Target, the sulfurtransferase TusA from Aureimonas: MADHVEREDRDDRDAATAARLELRGLKCPLPALRTARALREAADESVIEVLADDPLSPLDIAHLCRTEGHALLAQEDAPGGGWRFLIRRGAGRA

Starting design, a 91-residue minibinder: SNLMRKALKRLVRRIVRRAAQTAAMTAAMAGKGRKEAKKLFKEYMKDYFEIFVKMMGGKVDKDEVRDMFEDIYDNEGDEILDEFEDLFEDN

Folding the sequences together gives this model.
């Protein structure tokens, strides 16, 4: 049991979002395209936060996650309208 | 019920149009033309259909929604894709 040896710089709070994308006001597919770019640039297993309010964004985001192998962790109402999506980048995709 | 069916079909048409737009942009970014865009359009429609039905959680009849997707694709699909032709014609 070496779990207490080195609690290194695990950025649990700061890396809860490796990128935060304010995409409300953008029409589909732009939120999905920008989200895809951010995910390709993020480290494996990191989480991207996306704010979007296009009525079809839930479909675009889910489609992106399925086709590129990411995990859609959450879809929550956002303050000020729209949704907050939390997406974990899939391992081994670049 | 006829009003509800018409509203649902209007929403499905928006989704089909969105799938065509995404397919056209994807083909254009890859330097491809209409053949690839139409292939992707069919693939993306199937994916969006499955996602939409799942999101509705039983609030819609899957067979009815499938029929709407197919009807719009068969009767309007080429015209819908043509709206985005400028994206991949110049590539």
């Amino acid at each position: 049991m070496a779990d207490h040896v080195e609690r290194e710089d695990r950025d649990d709070r700061d890396a809860a979002t490796a990128a935060r994308l304010e995409l409300r006001g953008l029409k589909c597919p732009l939120p999905a395209l920008r989200t895809a770019r951010a995910l390709r640039e993020a480290a494996d297993e990191s989480v991207i936060e996306v704010l979007a309010d296009d009525p079809l964004s839930p479909l675009d985001i889910a489609h992106l996650c399925r086709t590129e192998g990411h995990a859609l962790l959450a879809q929550e109402d956002a303050p000020g309208g729209g949704w907050r999506f939390l997406i974990r980048r899939g391992a081994g995709r670049a | 019920s006829n009003l509800m069916r018409k509203a649902l079909k209007r929403l499905v048409r928006r989704i089909v149009r969105r799938a065509a737009q995404t397919a056209a942009m994807t083909a254009a970014m890859a330097g491809k033309g209409r053949k690839e865009a139409k292939k992707l359009f069919k693939e993306y429609m199937k994916d969006y259909f499955e996602i939409f039905v799942k999101m509705m959680g039983g609030k819609v009849d899957k067979d009815e929604v499938r029929d709407m997707f197919e009807d719009i694709y068969d009767n309007e699909g080429d015209e819908i894709l043509d709206e985005f032709e400028d994206l991949f014609e110049d590539n």

The site centred on a helical stretch of the target presenting nonpolar L56, P58, L59 and A62 alongside polar D60, H63 and R66. Loop residues C28, P29 and D54 and helical L33 extended this surface, and the binder approached it with helices 1 and 2. All structures and effects on binding described here were computational predictions, not measurements. Each variant was made from, and compared with, the best design up to that point, called the parent.

D47Y replaced a helix 2 aspartate that hydrogen-bonded to and lay against target H63 and formed a salt bridge with target R66. The variant underperformed the parent in silico by a wide margin. No reliable binding mode was predicted. Tyrosine lacks the negative charge that complemented R66, and its ring may have been too large for the space.

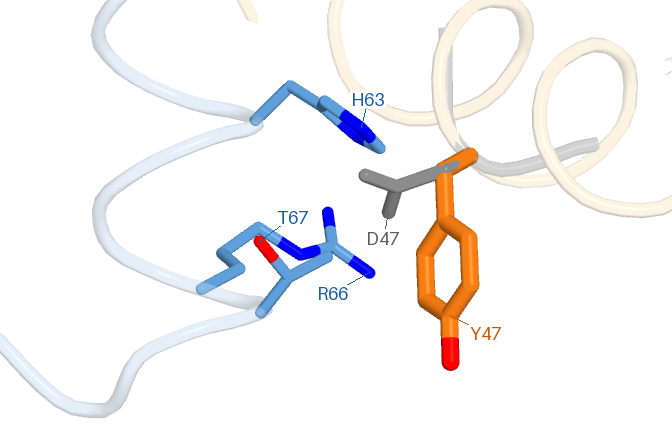
D47Y laid onto the parent's pose, with the old side chain in gray, the new one in orange and target H63, R66 and T67 in blue. Each close-up shows one of several predicted models, with close polar atoms joined by dashes; a bond that most other predictions lack is treated as absent in the text.

M55Y changed a helix 2 methionine that rested on target P58 and L59. In silico, this variant underperformed. The tyrosine kept P58 and reached target W83 but lost L59, suggesting that a flexible aliphatic chain fitted this nonpolar patch better than a rigid ring.

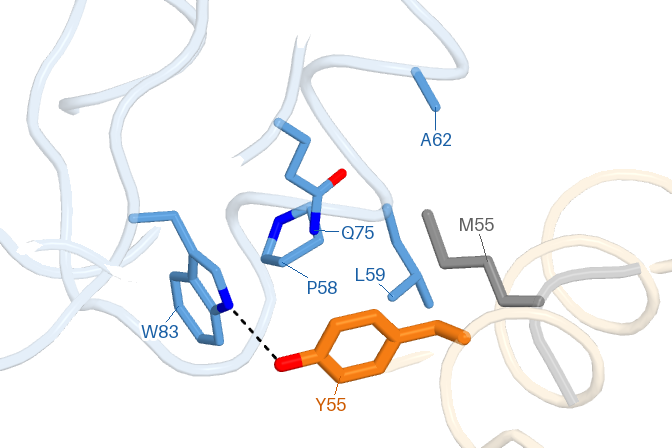
M55Y with target P58, L59, A62, Q75 and W83.

Y48L altered a helix 2 tyrosine that hydrogen-bonded to target D60 and packed against target H63. It underperformed severely in silico, and its placement on the target was uncertain. Leucine preserves hydrophobicity but has neither a hydroxyl for D60 nor a flat ring for H63, and either loss may have mattered.

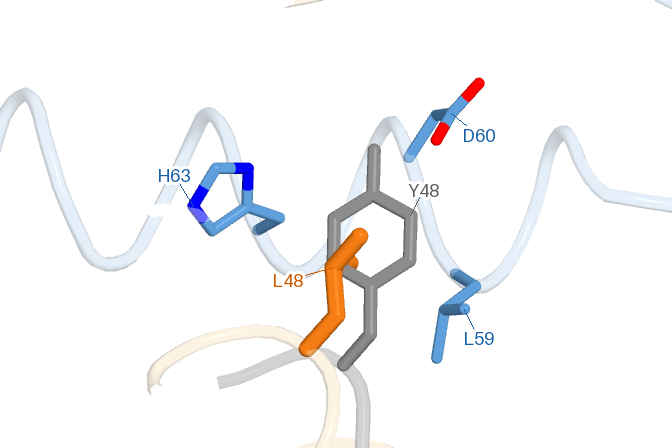
Y48L with target L59, D60 and H63.

I51V shortened a helix 2 isoleucine nestled among target L59, A62, H63 and R66. The variant fell far below the parent in silico, yielding no dependable pose. Valine is also β-branched and only one carbon smaller, so the result suggested that this central position had to be filled closely.

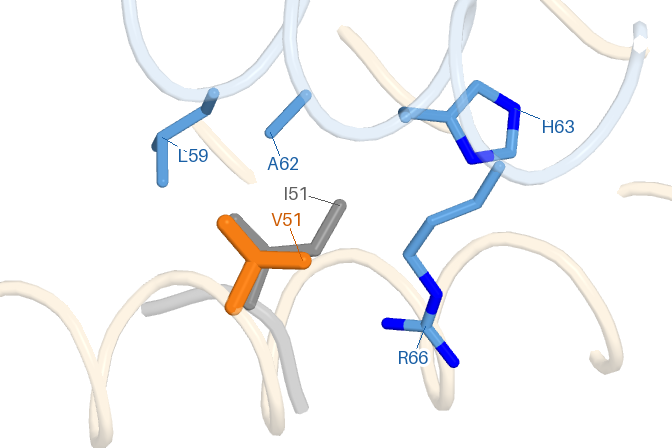
I51V with target L59, A62, H63 and R66.

T22N changed a helix 1 threonine that made no persistent contact with the target. This variant outperformed the starting design in silico and became the parent. The asparagine made no persistent contact either, leaving the gain unexplained by direct interactions.

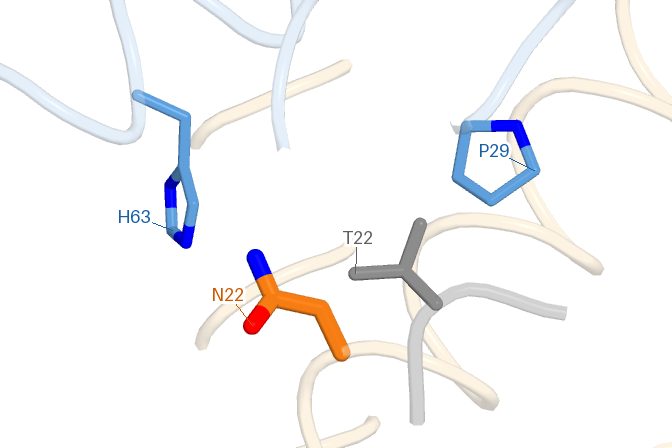
T22N with target P29 and H63.

Y48K replaced the tyrosine that, in this parent, lay against target L59 and H63 and hydrogen-bonded to target D60. In silico, it underperformed heavily. The complex could not be modelled with confidence, although lysine could in principle pair with D60. Together with Y48L, this suggested that neither hydrophobicity nor a hydrogen-bond donor sufficed, whereas tyrosine supplied a ring and a positioned donor together.

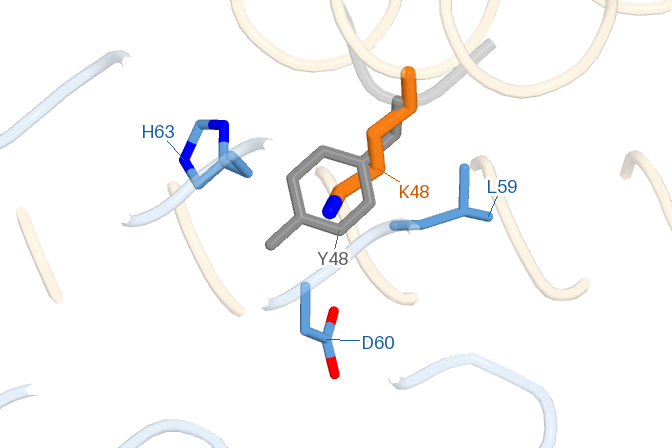
Y48K with target L59, D60 and H63.

Q21Y changed a helix 1 glutamine that only grazed target P29. The variant strongly underperformed the parent in silico. The tyrosine did pack against P29, a pairing often favorable for aromatic rings, so the contacts did not account for the loss. The rigid ring may have been hard to accommodate beside the target loop.

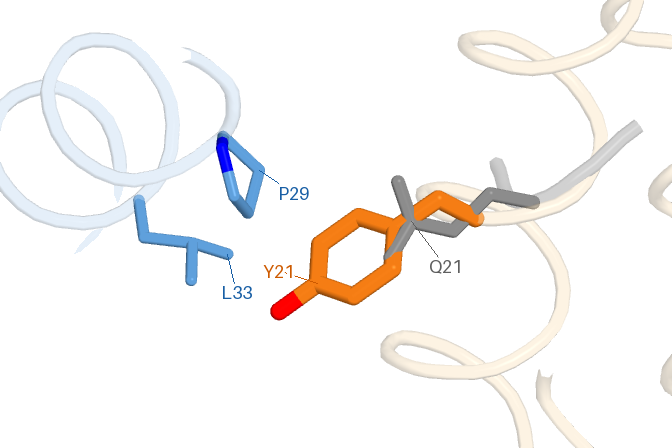
Q21Y with target P29 and L33.

D47W substituted the aspartate that engaged target H63 and R66 through a hydrogen bond and a salt bridge, respectively. A large drop in silico followed, and no credible pose emerged. As with tyrosine, a bulky neutral ring had displaced a compact anion, so lost charge and crowding could not be told apart as causes.

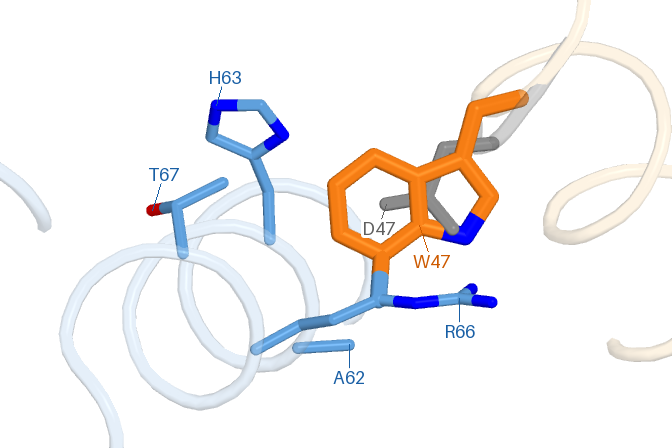
D47W with target A62, H63, R66 and T67.

M25K+Y44E changed a helix 1 methionine that brushed target L33 and a helix 2 tyrosine that packed against target H63. The pair greatly underperformed in silico, with no well-defined binding mode. Both changes put charge where a largely nonpolar side chain had met the target, but this variant could not apportion the loss between them.

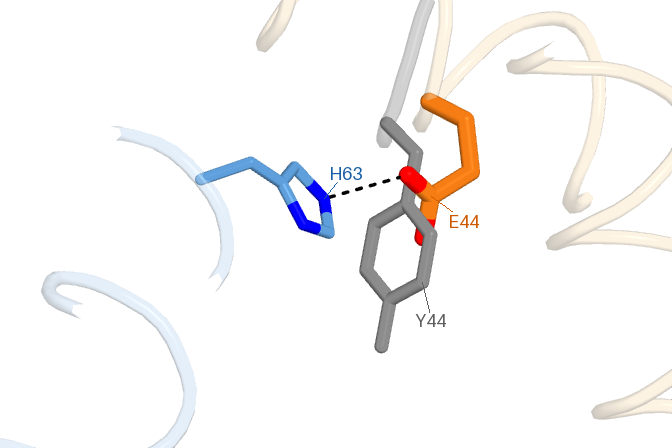
Y44E, from M25K+Y44E, with target H63.

I15L exchanged a helix 1 isoleucine, which contacted target L56 and L59, for its isomer. In silico, the variant lagged far behind the parent and could not be placed reliably. Because size and hydrophobicity were essentially unchanged, the position of the branch probably mattered for fitting against the target leucines.

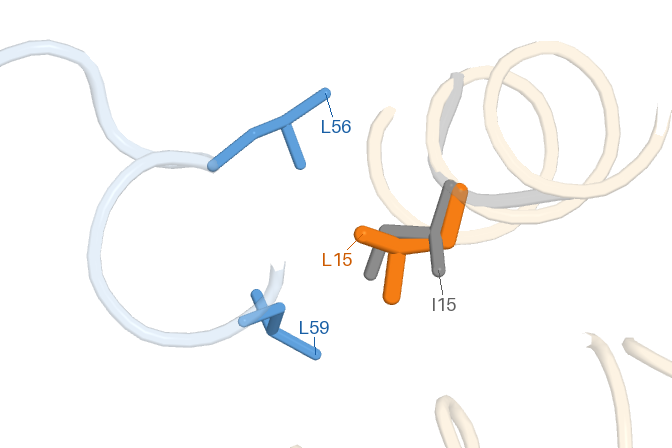
I15L laid onto the parent's pose, with target L56 and L59.

I15Y+N22Y replaced the same isoleucine, packed against target L56 and L59, together with the asparagine that had no lasting target contact. This combination underperformed by a large margin in silico. The prediction settled on no trustworthy pose. A ring at position 15 could plausibly have disturbed the fit that even leucine did not reproduce, although neither change was tested alone.

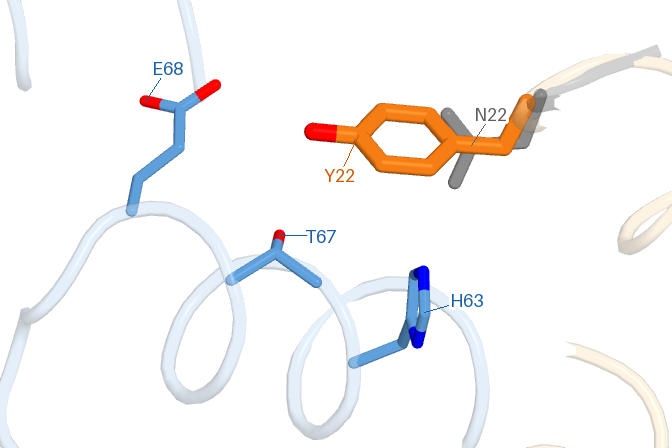
N22Y, from I15Y+N22Y, laid onto the parent's pose, with target H63, T67 and E68.

Q21M+G33K changed the glutamine that lightly touched target P29 and a binder loop glycine with no regular target contact. The variant outperformed the parent in silico, and both changes were carried forward alongside T22N. M21 packed against target C28 and P29, while K33 formed no stable contact. A flexible, nonpolar methionine may have conformed to this loop better than glutamine or tyrosine, but a contribution from G33K could not be excluded.

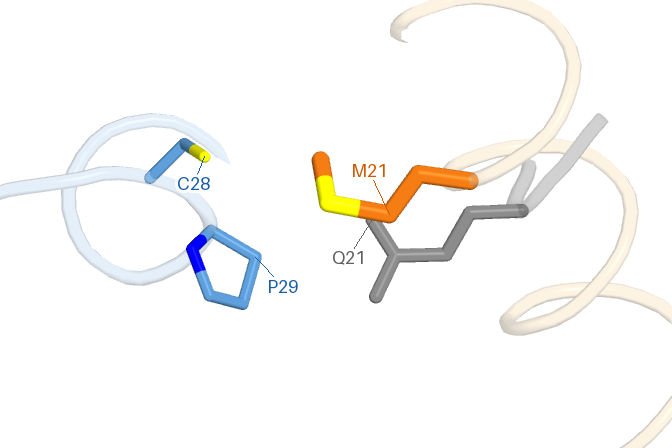
Q21M, from Q21M+G33K, with target C28 and P29.

M21N+F52V replaced the methionine now resting on target C28 and P29 and a helix 2 phenylalanine in marginal contact with target L59. It markedly underperformed the new parent in silico, leaving the binder's placement unresolved. The short, polar asparagine probably covered the loop poorly, and valine may have weakened packing within the binder. Their separate effects remained unknown.

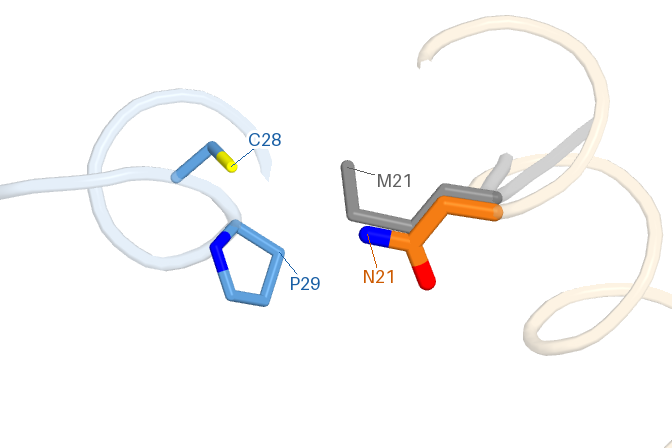
M21N, from M21N+F52V, laid onto the parent's pose, with target C28 and P29.

Y44N changed the tyrosine that lay against target H63. The in silico result was far poorer than the parent's. N44 scarcely reached H63, while binder N22 gained a hydrogen bond to that histidine and binder E50 a salt bridge to target R66. These polar contacts apparently did not compensate for the lost aromatic packing.

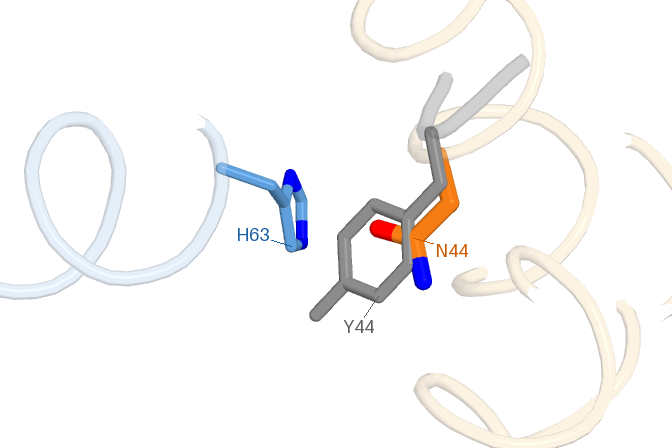
Y44N with target H63.

L11Q altered a helix 1 leucine that just touched target L56. In silico, the variant was roughly level with the parent, which was retained. The glutamine touched L56 equally lightly, consistent with a peripheral position that tolerated a polar side chain.

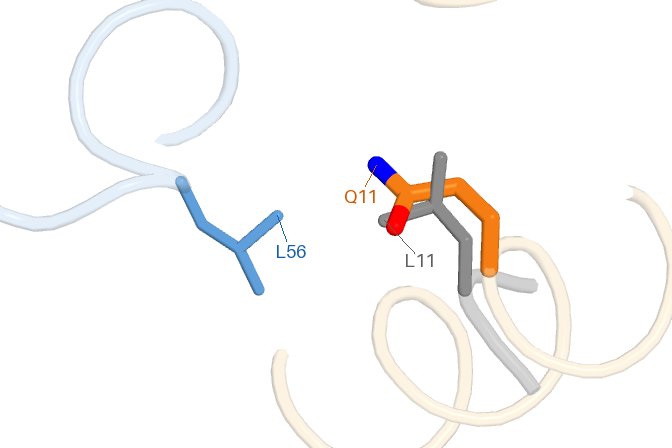
L11Q with target L56.

I15M replaced the isoleucine that, in this parent, packed against target L59. The variant underperformed sharply in silico. Methionine still contacted L59, and binder E50 gained a salt bridge to target R66, so the contacts alone did not explain the decline. As with I15L, loss of the compact β-branched shape was a possible cause.

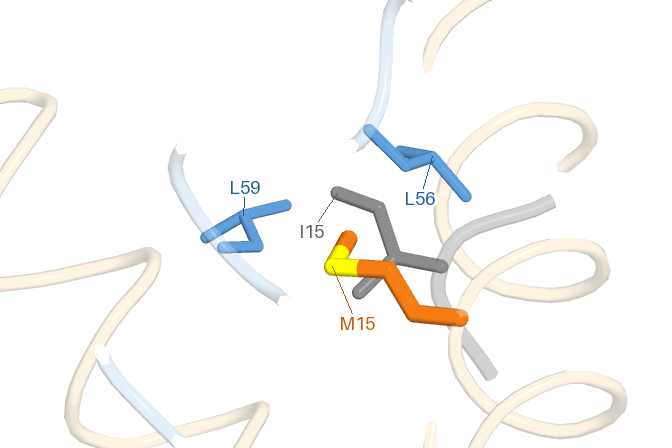
I15M with target L56 and L59.

Y44E, on its own, replaced the tyrosine ring packed against target H63 with a carboxylate. It substantially underperformed in silico, and no convincing pose was obtained. This change could therefore have been enough to explain the M25K+Y44E result, although the parents differed and M25K was never isolated. The asparagine and glutamate results both suggested that H63 favored a broad ring here over a smaller polar group.

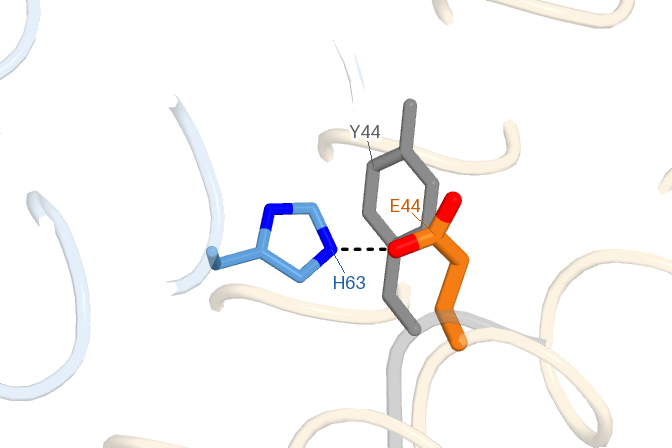
Y44E with target H63.

The best design overall carried Q21M+T22N+G33K. It far outperformed the starting design in silico, and its interface was predicted with confidence.

Final design: SNLMRKALKRLVRRIVRRAAMNAAMTAAMAGKKRKEAKKLFKEYMKDYFEIFVKMMGGKVDKDEVRDMFEDIYDNEGDEILDEFEDLFEDN

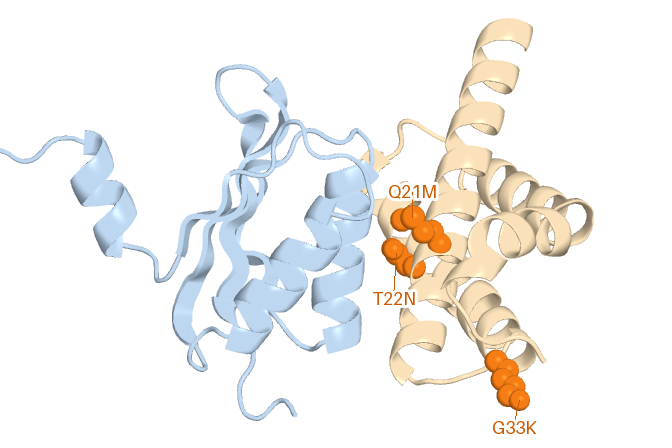
The final complex, with the target in pale blue, the binder in pale orange and side chains differing from the start as orange spheres.

Overall, the predictions favored a binder that surrounded target H63 and closely fitted the nonpolar surface around target L59. On binder helix 2, this meant an aromatic ring at 44 against H63, tyrosine at 48 to pack and hydrogen-bond to target D60, and a compact acid at 47 for H63 and target R66. Isoleucine was preferred at 51, between target L59, A62, H63 and R66, and methionine at 55, over target P58 and L59.

On binder helix 1, the predictions favored isoleucine at 15 against target L59 and asparagine over threonine at 22, for reasons that remained unclear. Methionine at 21 appeared to suit target C28 and P29, although it was only assessed together with G33K. Binder R18 formed salt bridges with target D54 and D60 but was never varied, and binder M25, resting on target P29 and L33, was never varied alone. Position 11 tolerated glutamine.

The predictions argued against introducing aromatic bulk at binder positions 21, 47 and 55, removing the rings at 44 and 48, or making even conservative substitutions at 15 and 51. An added contact did not by itself signal stronger predicted binding, and side-chain shape appeared to matter as much as chemical class.